# Side-chain edits in a helical minibinder for an RsbU N-terminal domain

A lone phenylalanine sits among the leucines, prolines and charged residues of a largely helical site on the target, an RsbU phosphoserine phosphatase N-terminal domain-containing protein from Actinomycetes. The binder is a 64-residue chain of two helices joined by a loop.

Target sequence: MDELDVLTKDYRVAFLHYLPRREEAALHRAYELGRSAVAEGLSILELARVHHEIFLEVLRETPPAELPEVATAASEFLLEVLATFDMAQRAFLEGHAAARDDQGPRPGSGIRAPRPEARDGAARGSAPGLA

Starting binder sequence: SRELERELVEALDRFYRRSRERIERRYRREGFSDEALREFLEELGRIHEEVIREAKEIVEEKER

Modelled complex:
């Protein structure tokens, strides 16, 4: 819970910073949020729920004429967070055979983002031959 | 009012479709199973439906 609370707070700050600027430099924080969520063992769906809560809070404060534009900017921010999360988690769990042609079909679970079983992969990450 | 709601819902739906398509491509390229992809997309759809519902409530509040 406290990790989700910290993520929510950090997400809110980064998101609110991005919306009025829409600069690529502000997306760096989105990348860091994605990586942090993997490191903290969160699922991509928990991350999407964090976005959802903050997005709705923002919409409530947004003038009606600006709602569609704010939603579009929020979409861009979320996509960068999700893409970074997906790539980091994928590398952590094991890049499917896509990276395994010359290493053989090992599960490639070096550094593991959280798996359904909450394994310690995140801590050591990289136990070769992890499933 | 109705114009605002429609524009907001369309923007949210466009976001949802873009995210869904990008995620589907990545899942397939990386070799995840169709079942894993389907499970994720179902949860994403539930989140999207909730966002749509809340967005409509927000439009109603602003119209009061």
């Amino acid at each position: 819970m406290d990790e989700l609370d910290v993520l929510t707070k950090d997400y809110r700050v980064a998101f609110l910073h991005y919306l009025p600027r829409r600069e690529e430099a502000a997306l760096h924080r989105a990348y860091e949020l994605g990586r942090s969520a993997v490191a903290e063992g969160l699922s991509i769906l928990e991350l999407a729920r964090v976005h959802h809560e903050i997005f709705l809070e923002v919409l409530r404060e947004t003038p009606p004429a600006e709602l569609p534009e704010v939603a579009t900017a929020a979409s861009e921010f979320l996509l960068e967070v999700l893409a970074t999360f997906d790539m980091a988690q994928r590398a952590f769990l094991e890049g499917h055979a896509a990276a395994r042609d010359d290493q053989g079909p090992r599960p490639g679970s070096g550094i593991r983002a959280p798996r359904p079983e909450a394994r310690d992969g995140a801590a050591r990450g990289s136990a070769p031959g992890l499933a | 009012s109705r114009e605002l709601e429609r524009e907001l819902v369309e923007a949210l739906d466009r976001f949802y479709r873009r995210s869904r398509e990008r995620i589907e491509r990545r899942y397939r390229r990386e070799g995840f199973s169709d079942e894993a992809l389907r499970e994720f997309l179902e949860e994403l759809g539930r989140i999207h439906e909730e966002v749509i519902r809340e967005a409509k409530e927000i439009v109603e509040e602003k119209e009061r």

Nothing here is measured: the structures are predictions, and every statement about binding derives from them.

At the start, the binder's first helix runs from target Pro64 past Ser75 to Arg90, while its second runs from target Ile44 past that phenylalanine, Phe55, to Arg60 and Leu67. Each round edits the baseline, the best design so far, and is compared with it. Edited positions always belong to the binder.

## Round 1: E54V

E54V gives a large predicted gain. In the binder's second helix, Glu54 lies against target Leu56 and forms a salt bridge with Arg60. Valine gives up the bridge, keeps Leu56 and adds Phe55. A small nonpolar side chain probably suits this hydrophobic pair better than a carboxylate, which is costly to shield from water. The edit is carried into the baseline.

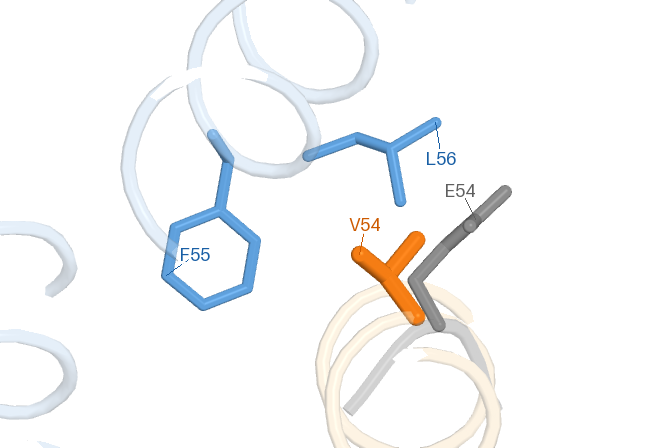
E54V beside target Phe55 and Leu56, with the old binder laid onto the new pose, the old side chain gray, the new one orange and target residues blue. In every panel, a dashed line is a polar contact in that particular model; the text counts only contacts that most of the models share.

## Round 2: V51Q

With V51Q, predicted affinity falls sharply. Binder Val51, a turn before Val54, rests on target Phe55. Glutamine keeps that contact and adds a hydrogen bond to target Ser75, so the contacts alone do not explain the fall. Burying an amide may cost more than the bond returns in this particular design. Valine stays.

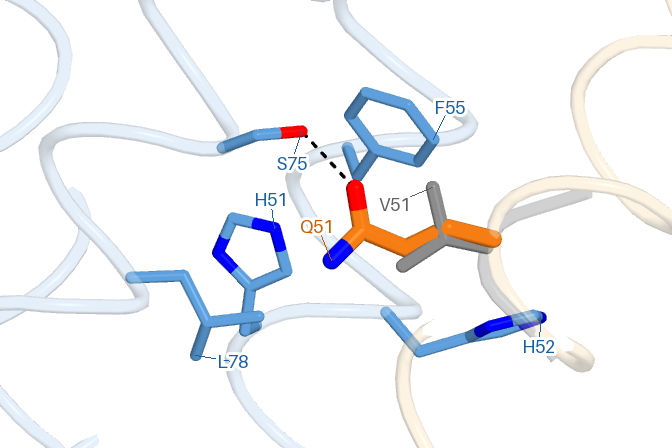
V51Q with target His51, His52, Phe55, Ser75 and Leu78.

## Round 3: A11Q+L44F

A11Q+L44F is much less likely to bind, by the model. In the first helix, Ala11 only grazes target Pro68 and Thr72, whereas glutamine presses against the proline and hydrogen-bonds to the threonine. In the second, Phe44 meets target Ala48 instead of Leu44's partner, Leu79. The binder moves, and its Tyr27 loses a hydrogen bond to target Asp86. Either larger side chain could be responsible, and neither is kept.

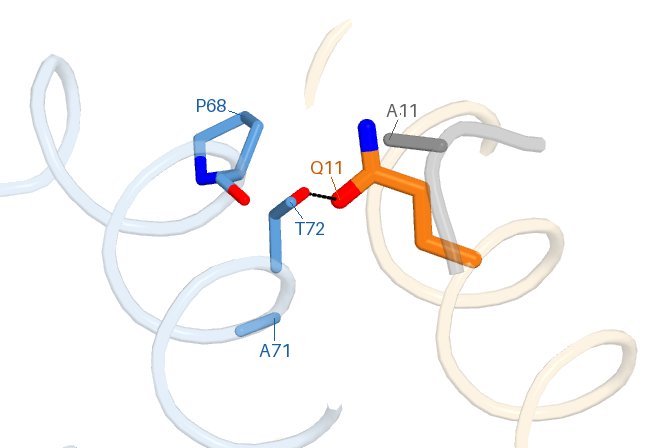
A11Q with target Pro68, Ala71 and Thr72.

## Round 4: A11T

A11T alone produces a large predicted loss. Threonine contacts target Ala71 in place of alanine's light touch on Pro68 and Thr72. The binder again slides: its Leu12 leaves target Ala71 for Phe55, and its Tyr27 loses the bond to Asp86. Position 11 seems to have little room for more than a methyl group, and threonine also favors helices less than alanine does. Ala11 remains.

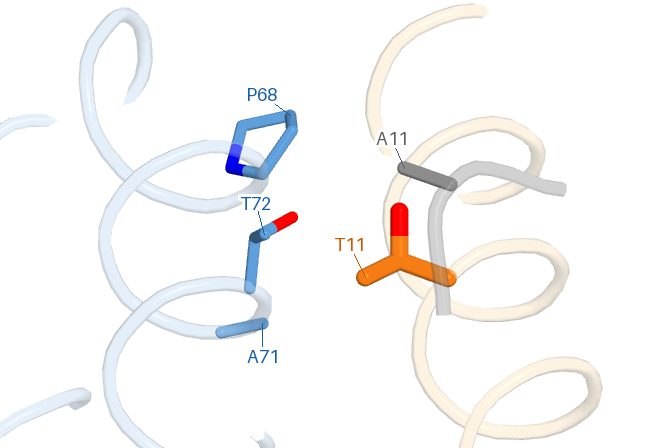
A11T with target Pro68, Ala71 and Thr72.

## Round 5: L4F+S19L

Predicted affinity falls with L4F+S19L, both in the first helix. Phe4 keeps the leucine's contact with target Pro64 and adds Ala65. Ser19 sits against target Leu79, but its leucine replacement only brushes Leu82. The binder repositions, its Phe15 exchanging target Thr72 and Glu76 for Leu78. Added bulk may displace the helix, though the effects cannot be separated. Both edits are dropped.

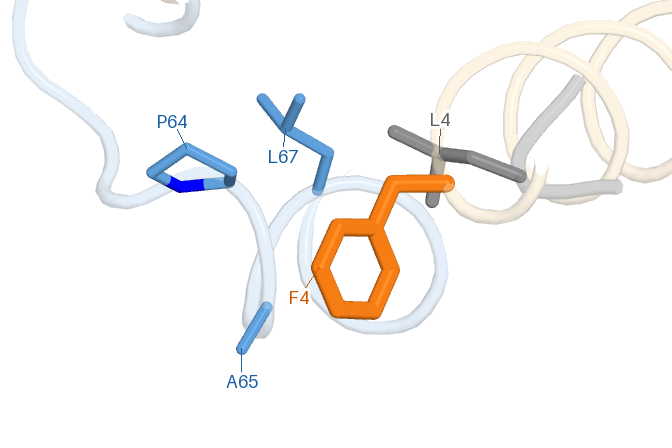
L4F with target Pro64, Ala65 and Leu67.

## Round 6: K62R

K62R leads to a large predicted loss. Near the binder's C-terminus, Lys62 hydrogen-bonds to the backbone of target Leu59, Arg60 and Thr62, where a helix ends, and lies against Leu67. Arginine misses Leu59 and trades Leu67 for Pro64. The charge is the same, so lysine's compact ammonium group probably fits these backbone oxygens better than a flat guanidinium. Lysine is retained.

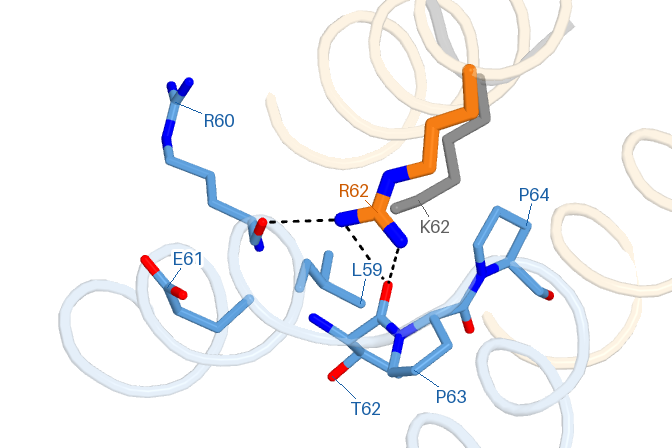
K62R with target Leu59, Arg60, Glu61, Thr62, Pro63 and Pro64, the old binder laid onto the new pose.

## Round 7: Y27T+E50R

By the model, Y27T+E50R is far less likely to bind. In the baseline, Tyr27 of the first helix hydrogen-bonds to target Asp86 and leans on Met87, while Glu50 of the second lies against target His52 and hydrogen-bonds to it. The variant cannot be placed reliably, so its contacts are unknown. Threonine's short reach or the charge reversal could each matter. The baseline stands.

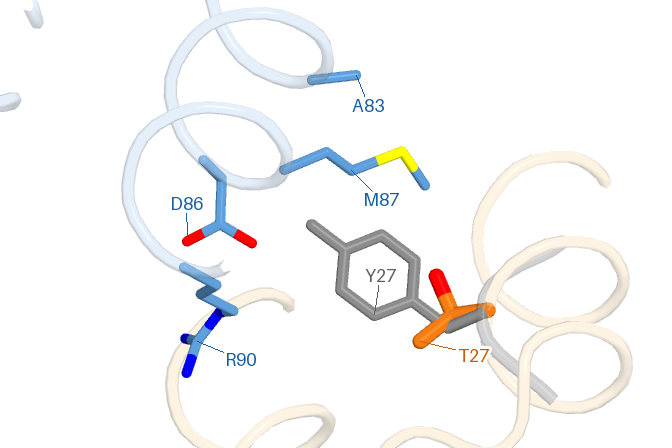
Y27T with target Ala83, Asp86, Met87 and Arg90, the variant laid onto the earlier design's pose.

## Round 8: E7A+E50Q

E7A+E50Q yields a predicted gain. Glu7, in the first helix, has no lasting partner, and alanine there lightly meets target Pro68. Gln50 preserves both the glutamate's hydrogen bond and its side-chain contact with target His52. Each edit removes a negative charge, which may help against a target that is acidic overall, but neither can be credited alone. Both join E54V in the baseline.

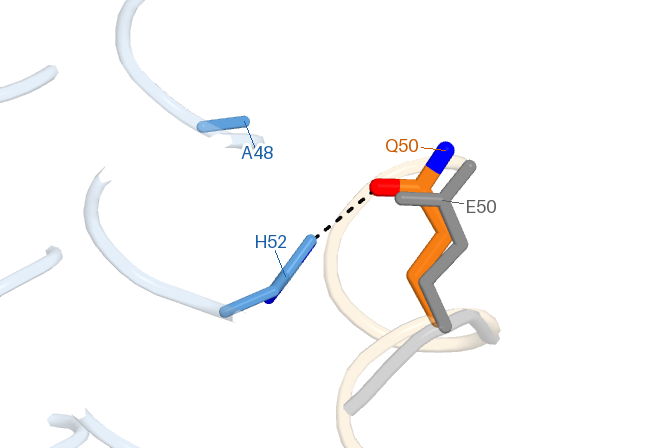
E50Q with target Ala48 and His52.

## Round 9: F40W+E61K

Predicted affinity drops steeply for F40W+E61K, both in the second helix. Phe40 nestles against target Leu82, Ala83 and Asp86, and Glu61 forms a salt bridge with target Arg60. The model finds no dependable placement for the variant. Tryptophan may be too large, and lysine would put a positive charge near the arginine, but their shares are unknown. Neither is adopted.

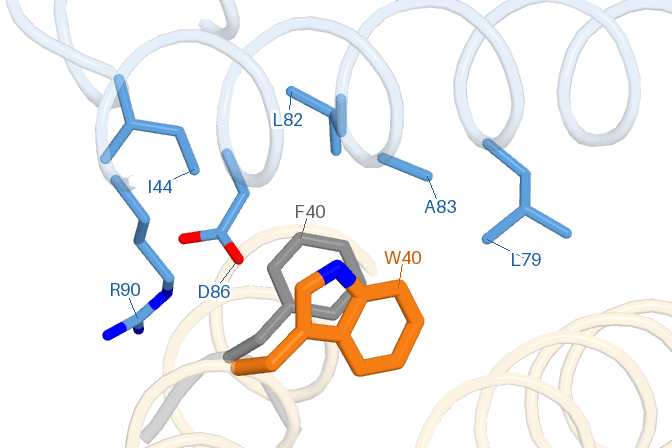
F40W with target Ile44, Leu79, Leu82, Ala83, Asp86 and Arg90, the variant laid onto the earlier design's pose.

## Round 10: E57R

E57R leaves predicted affinity essentially unchanged. Glu57, in the second helix, makes no consistent contact. Arginine reaches target Leu56 but also comes close to the like charge of Arg60, and the two effects may cancel. The baseline keeps its glutamate.

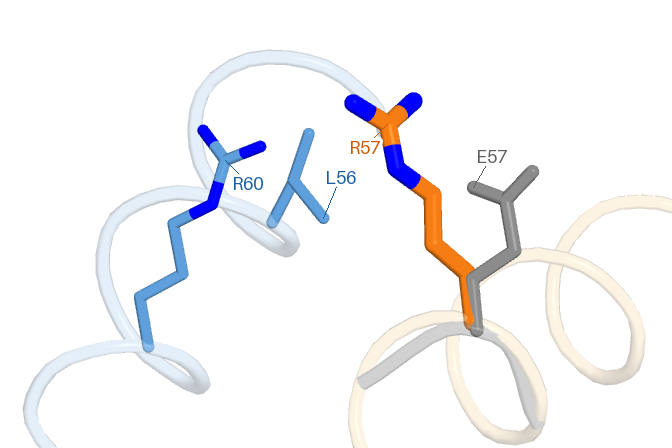
E57R with target Leu56 and Arg60.

## Round 11: L44Q

A large predicted loss follows L44Q. Binder Leu44 rests against target Leu79, whereas glutamine lies by Leu45 in a different binding arrangement. The earlier Phe44 variant also lost this Leu79 contact, which suggests that both the shape and the nonpolar character of leucine help seat the second helix. Leu44 is kept.

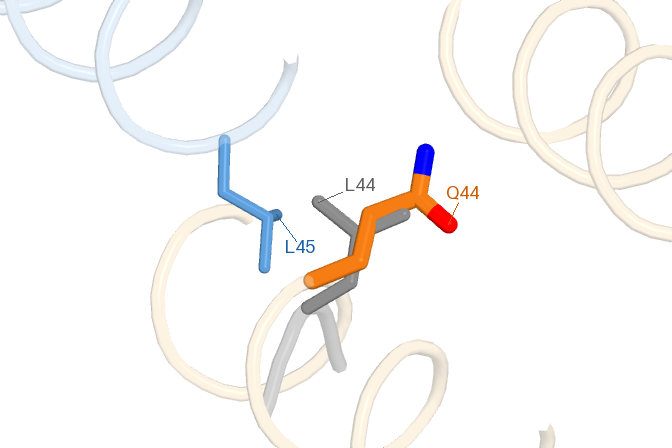
L44Q with target Leu45, the old binder laid onto the new pose.

## Round 12: L12I

L12I makes the binder far less likely to bind, by the model. Leu12 contacts target Ala71, but isoleucine meets Phe55 and the binder shifts. Farther along the first helix, Ile23 loses target Leu79, and Arg22 and Arg26 lose their salt bridges to Glu80, with Arg26 turning to Asp86. Branching closer to the backbone apparently changes how the whole helix sits. The edit is discarded.

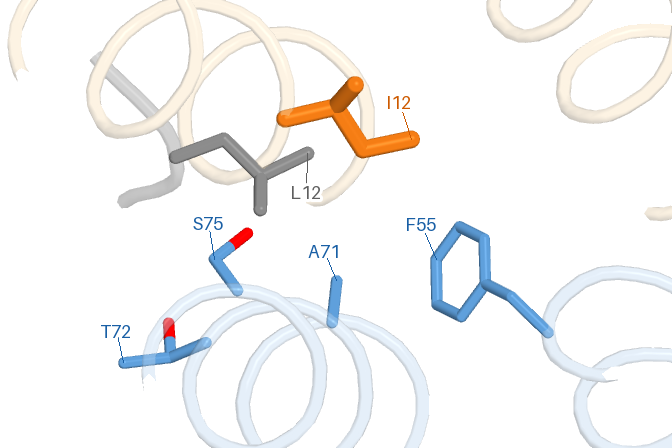
L12I with target Phe55, Ala71, Thr72 and Ser75.

## Round 13: E10D+Y16F

For E10D+Y16F, the prediction is a large loss. Neither original residue, both in the first helix, holds a steady contact, and nor does Asp10. Phe16 gains target Leu79, but binder Ile23 loses it, Ile47 loses target Leu82, and Gln50 loses its hydrogen bond to His52. Phenylalanine may disturb the packing, or aspartate may weaken the helix. The baseline is unaltered.

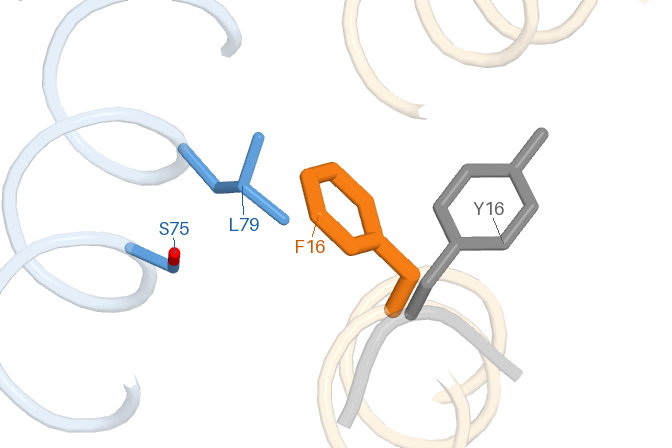
Y16F with target Ser75 and Leu79.

## Round 14: Y27H

Predicted affinity falls a long way with Y27H. As with the Thr27 variant, no trustworthy complex emerges. Histidine is aromatic and can hydrogen-bond, but it is shorter than tyrosine and probably cannot both reach target Asp86 and cover Met87. This single edit points to a need for tyrosine, which stays.

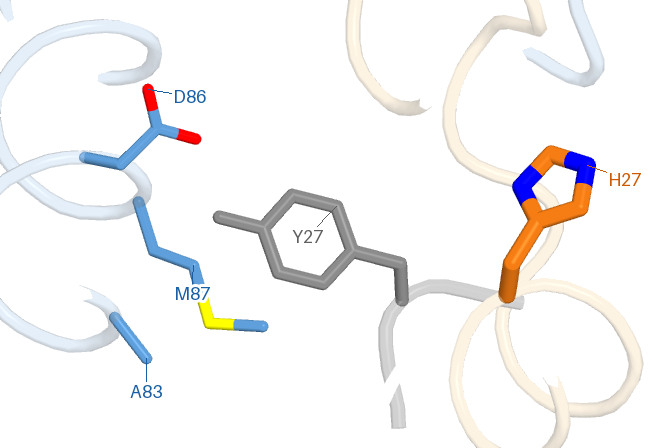
Y27H with target Ala83, Asp86 and Met87, the variant laid onto the earlier design's pose.

## Round 15: S33H

S33H brings a large predicted loss. Ser33 lies in the binder's loop with no regular target partner, yet the variant has no well-defined position on the target. The contacts offer no explanation. Serine often caps the start of a helix, so an effect on the binder's own fold is possible. Serine is retained.

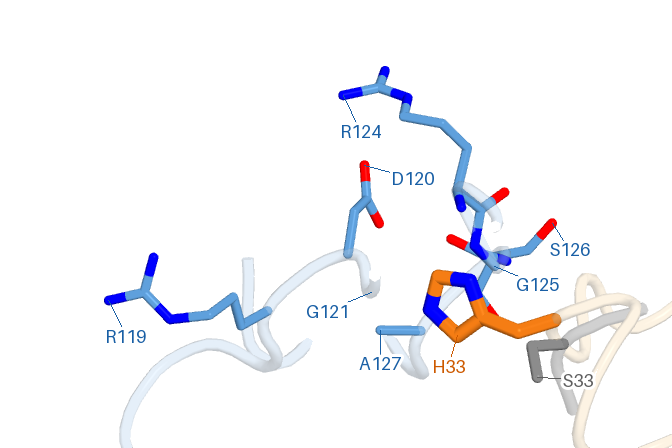
S33H with target Arg119, Asp120, Gly121, Arg124, Gly125, Ser126 and Ala127, the variant laid onto the earlier design's pose.

## Round 16: A11L+V59A

The model rates A11L+V59A less likely to bind. Leu11 contacts target Pro68, as alanine does, while shortening Val59 in the second helix removes a faint contact with target Leu67. Binder Leu4 also loses target Pro64, and Phe15 loses Leu79. The result fits limited room at position 11, although V59A may contribute. Neither edit goes forward.

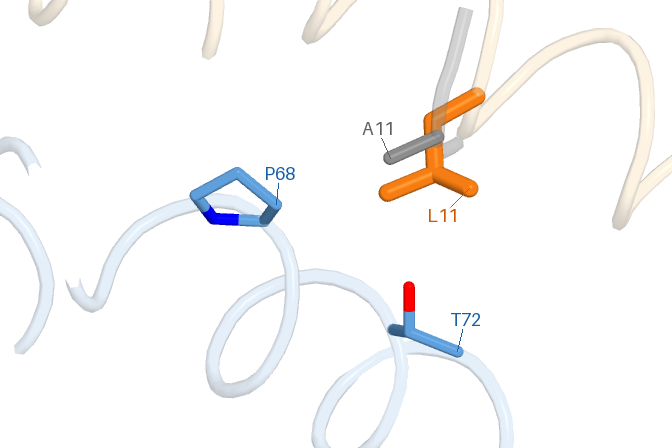
A11L with target Pro68 and Thr72.

## Round 17: R22K

R22K makes no appreciable difference to predicted affinity. In the first helix, Arg22 forms salt bridges with target Glu76 and Glu80, while lysine has no stable partner. These bridges seem to contribute little, perhaps because water competes for them or because retaining a positive charge is enough. The baseline keeps arginine.

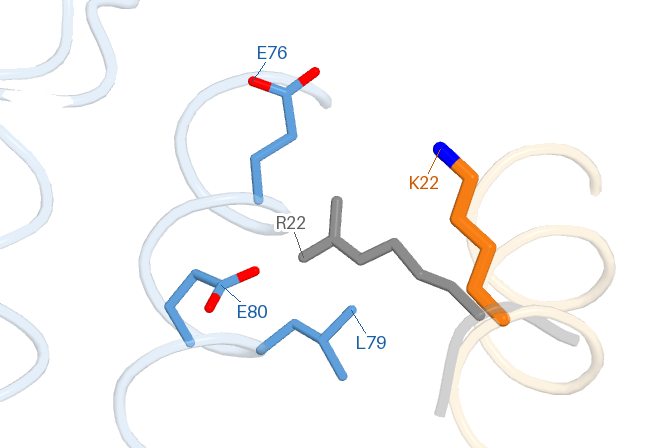
R22K with target Glu76, Leu79 and Glu80.

## Round 18: V51Q+E57R

With V51Q+E57R, predicted affinity holds about level. Gln51 again touches target Phe55 and hydrogen-bonds to Ser75, and Arg57 again lies on Leu56 near Arg60. The large loss seen with V51Q in round 2 does not recur. Its cost evidently depends on context, here Arg57 or the Ala7 and Gln50 added since, and the contacts do not reveal which. The pair is not carried forward.

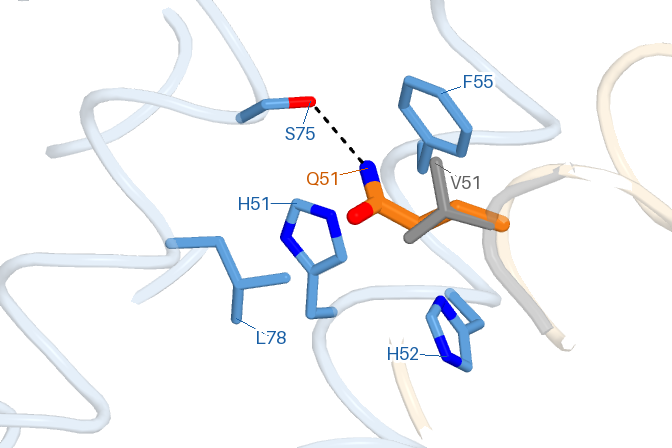
V51Q with target His51, His52, Phe55, Ser75 and Leu78.

## Round 19: L8F+Q50E

L8F+Q50E results in a large predicted loss. In the first helix, Phe8 extends the leucine's contact with target Leu67 to Leu59, Pro68 and Ala71, but binder Ile58 loses Leu67. Glu50 stays against target His52 without a hydrogen bond, although glutamate made one in an earlier baseline. Crowding by the ring or the restored charge could be the cause. Both edits are set aside.

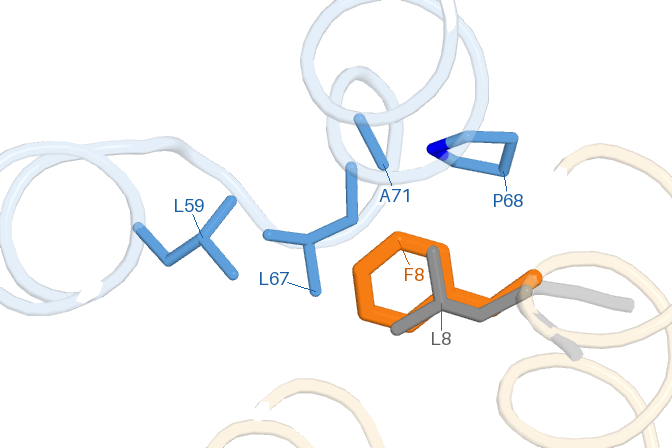
L8F with target Leu59, Leu67, Pro68 and Ala71.

## The best design and what the target favors

The best design is the round 8 baseline, E7A+E50Q+E54V. It shows a large predicted gain over the start, and its interface is modelled with confidence.

Final binder sequence: SRELERALVEALDRFYRRSRERIERRYRREGFSDEALREFLEELGRIHEQVIRVAKEIVEEKER

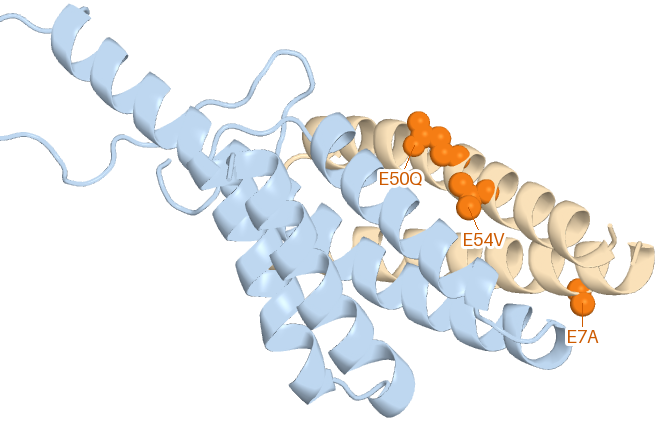
The whole final complex, with the target pale blue, the binder pale orange and the side chains that differ from the start as orange spheres.

The predictions favor closely fitted nonpolar side chains along the middle of the site. Target Phe55 and Leu56 prefer valine to glutamate at binder position 54, with Val51 and Ile58 alongside. Binder Leu12 suits target Ala71, Leu44 suits Leu79, and position 11 does best as alanine beside Pro68. Binder Leu4, Leu8, Phe15, Ile23, Phe40 and Ile47 complete this surface, though their individual contributions are not isolated.

At the two ends, the model favors specific polar groups: binder Tyr27 for target Asp86 and Met87, and binder Lys62 for the target backbone around Arg60. Neutral Ala7 and Gln50 are favored as a pair, the glutamine bonding to target His52. Ser33 is best left in the binder's loop, while positions 22 and 57 tolerate the replacements tried.

The predictions argue against enlarging position 11, making position 44 polar or shortening Tyr27, and they offer no support for bulkier rings at positions 4, 8, 40 or 44. Even conservative swaps such as L12I and K62R carry a large predicted cost. An extra contact or hydrogen bond is no assurance of a predicted gain, especially when it moves the binder away from its other partners.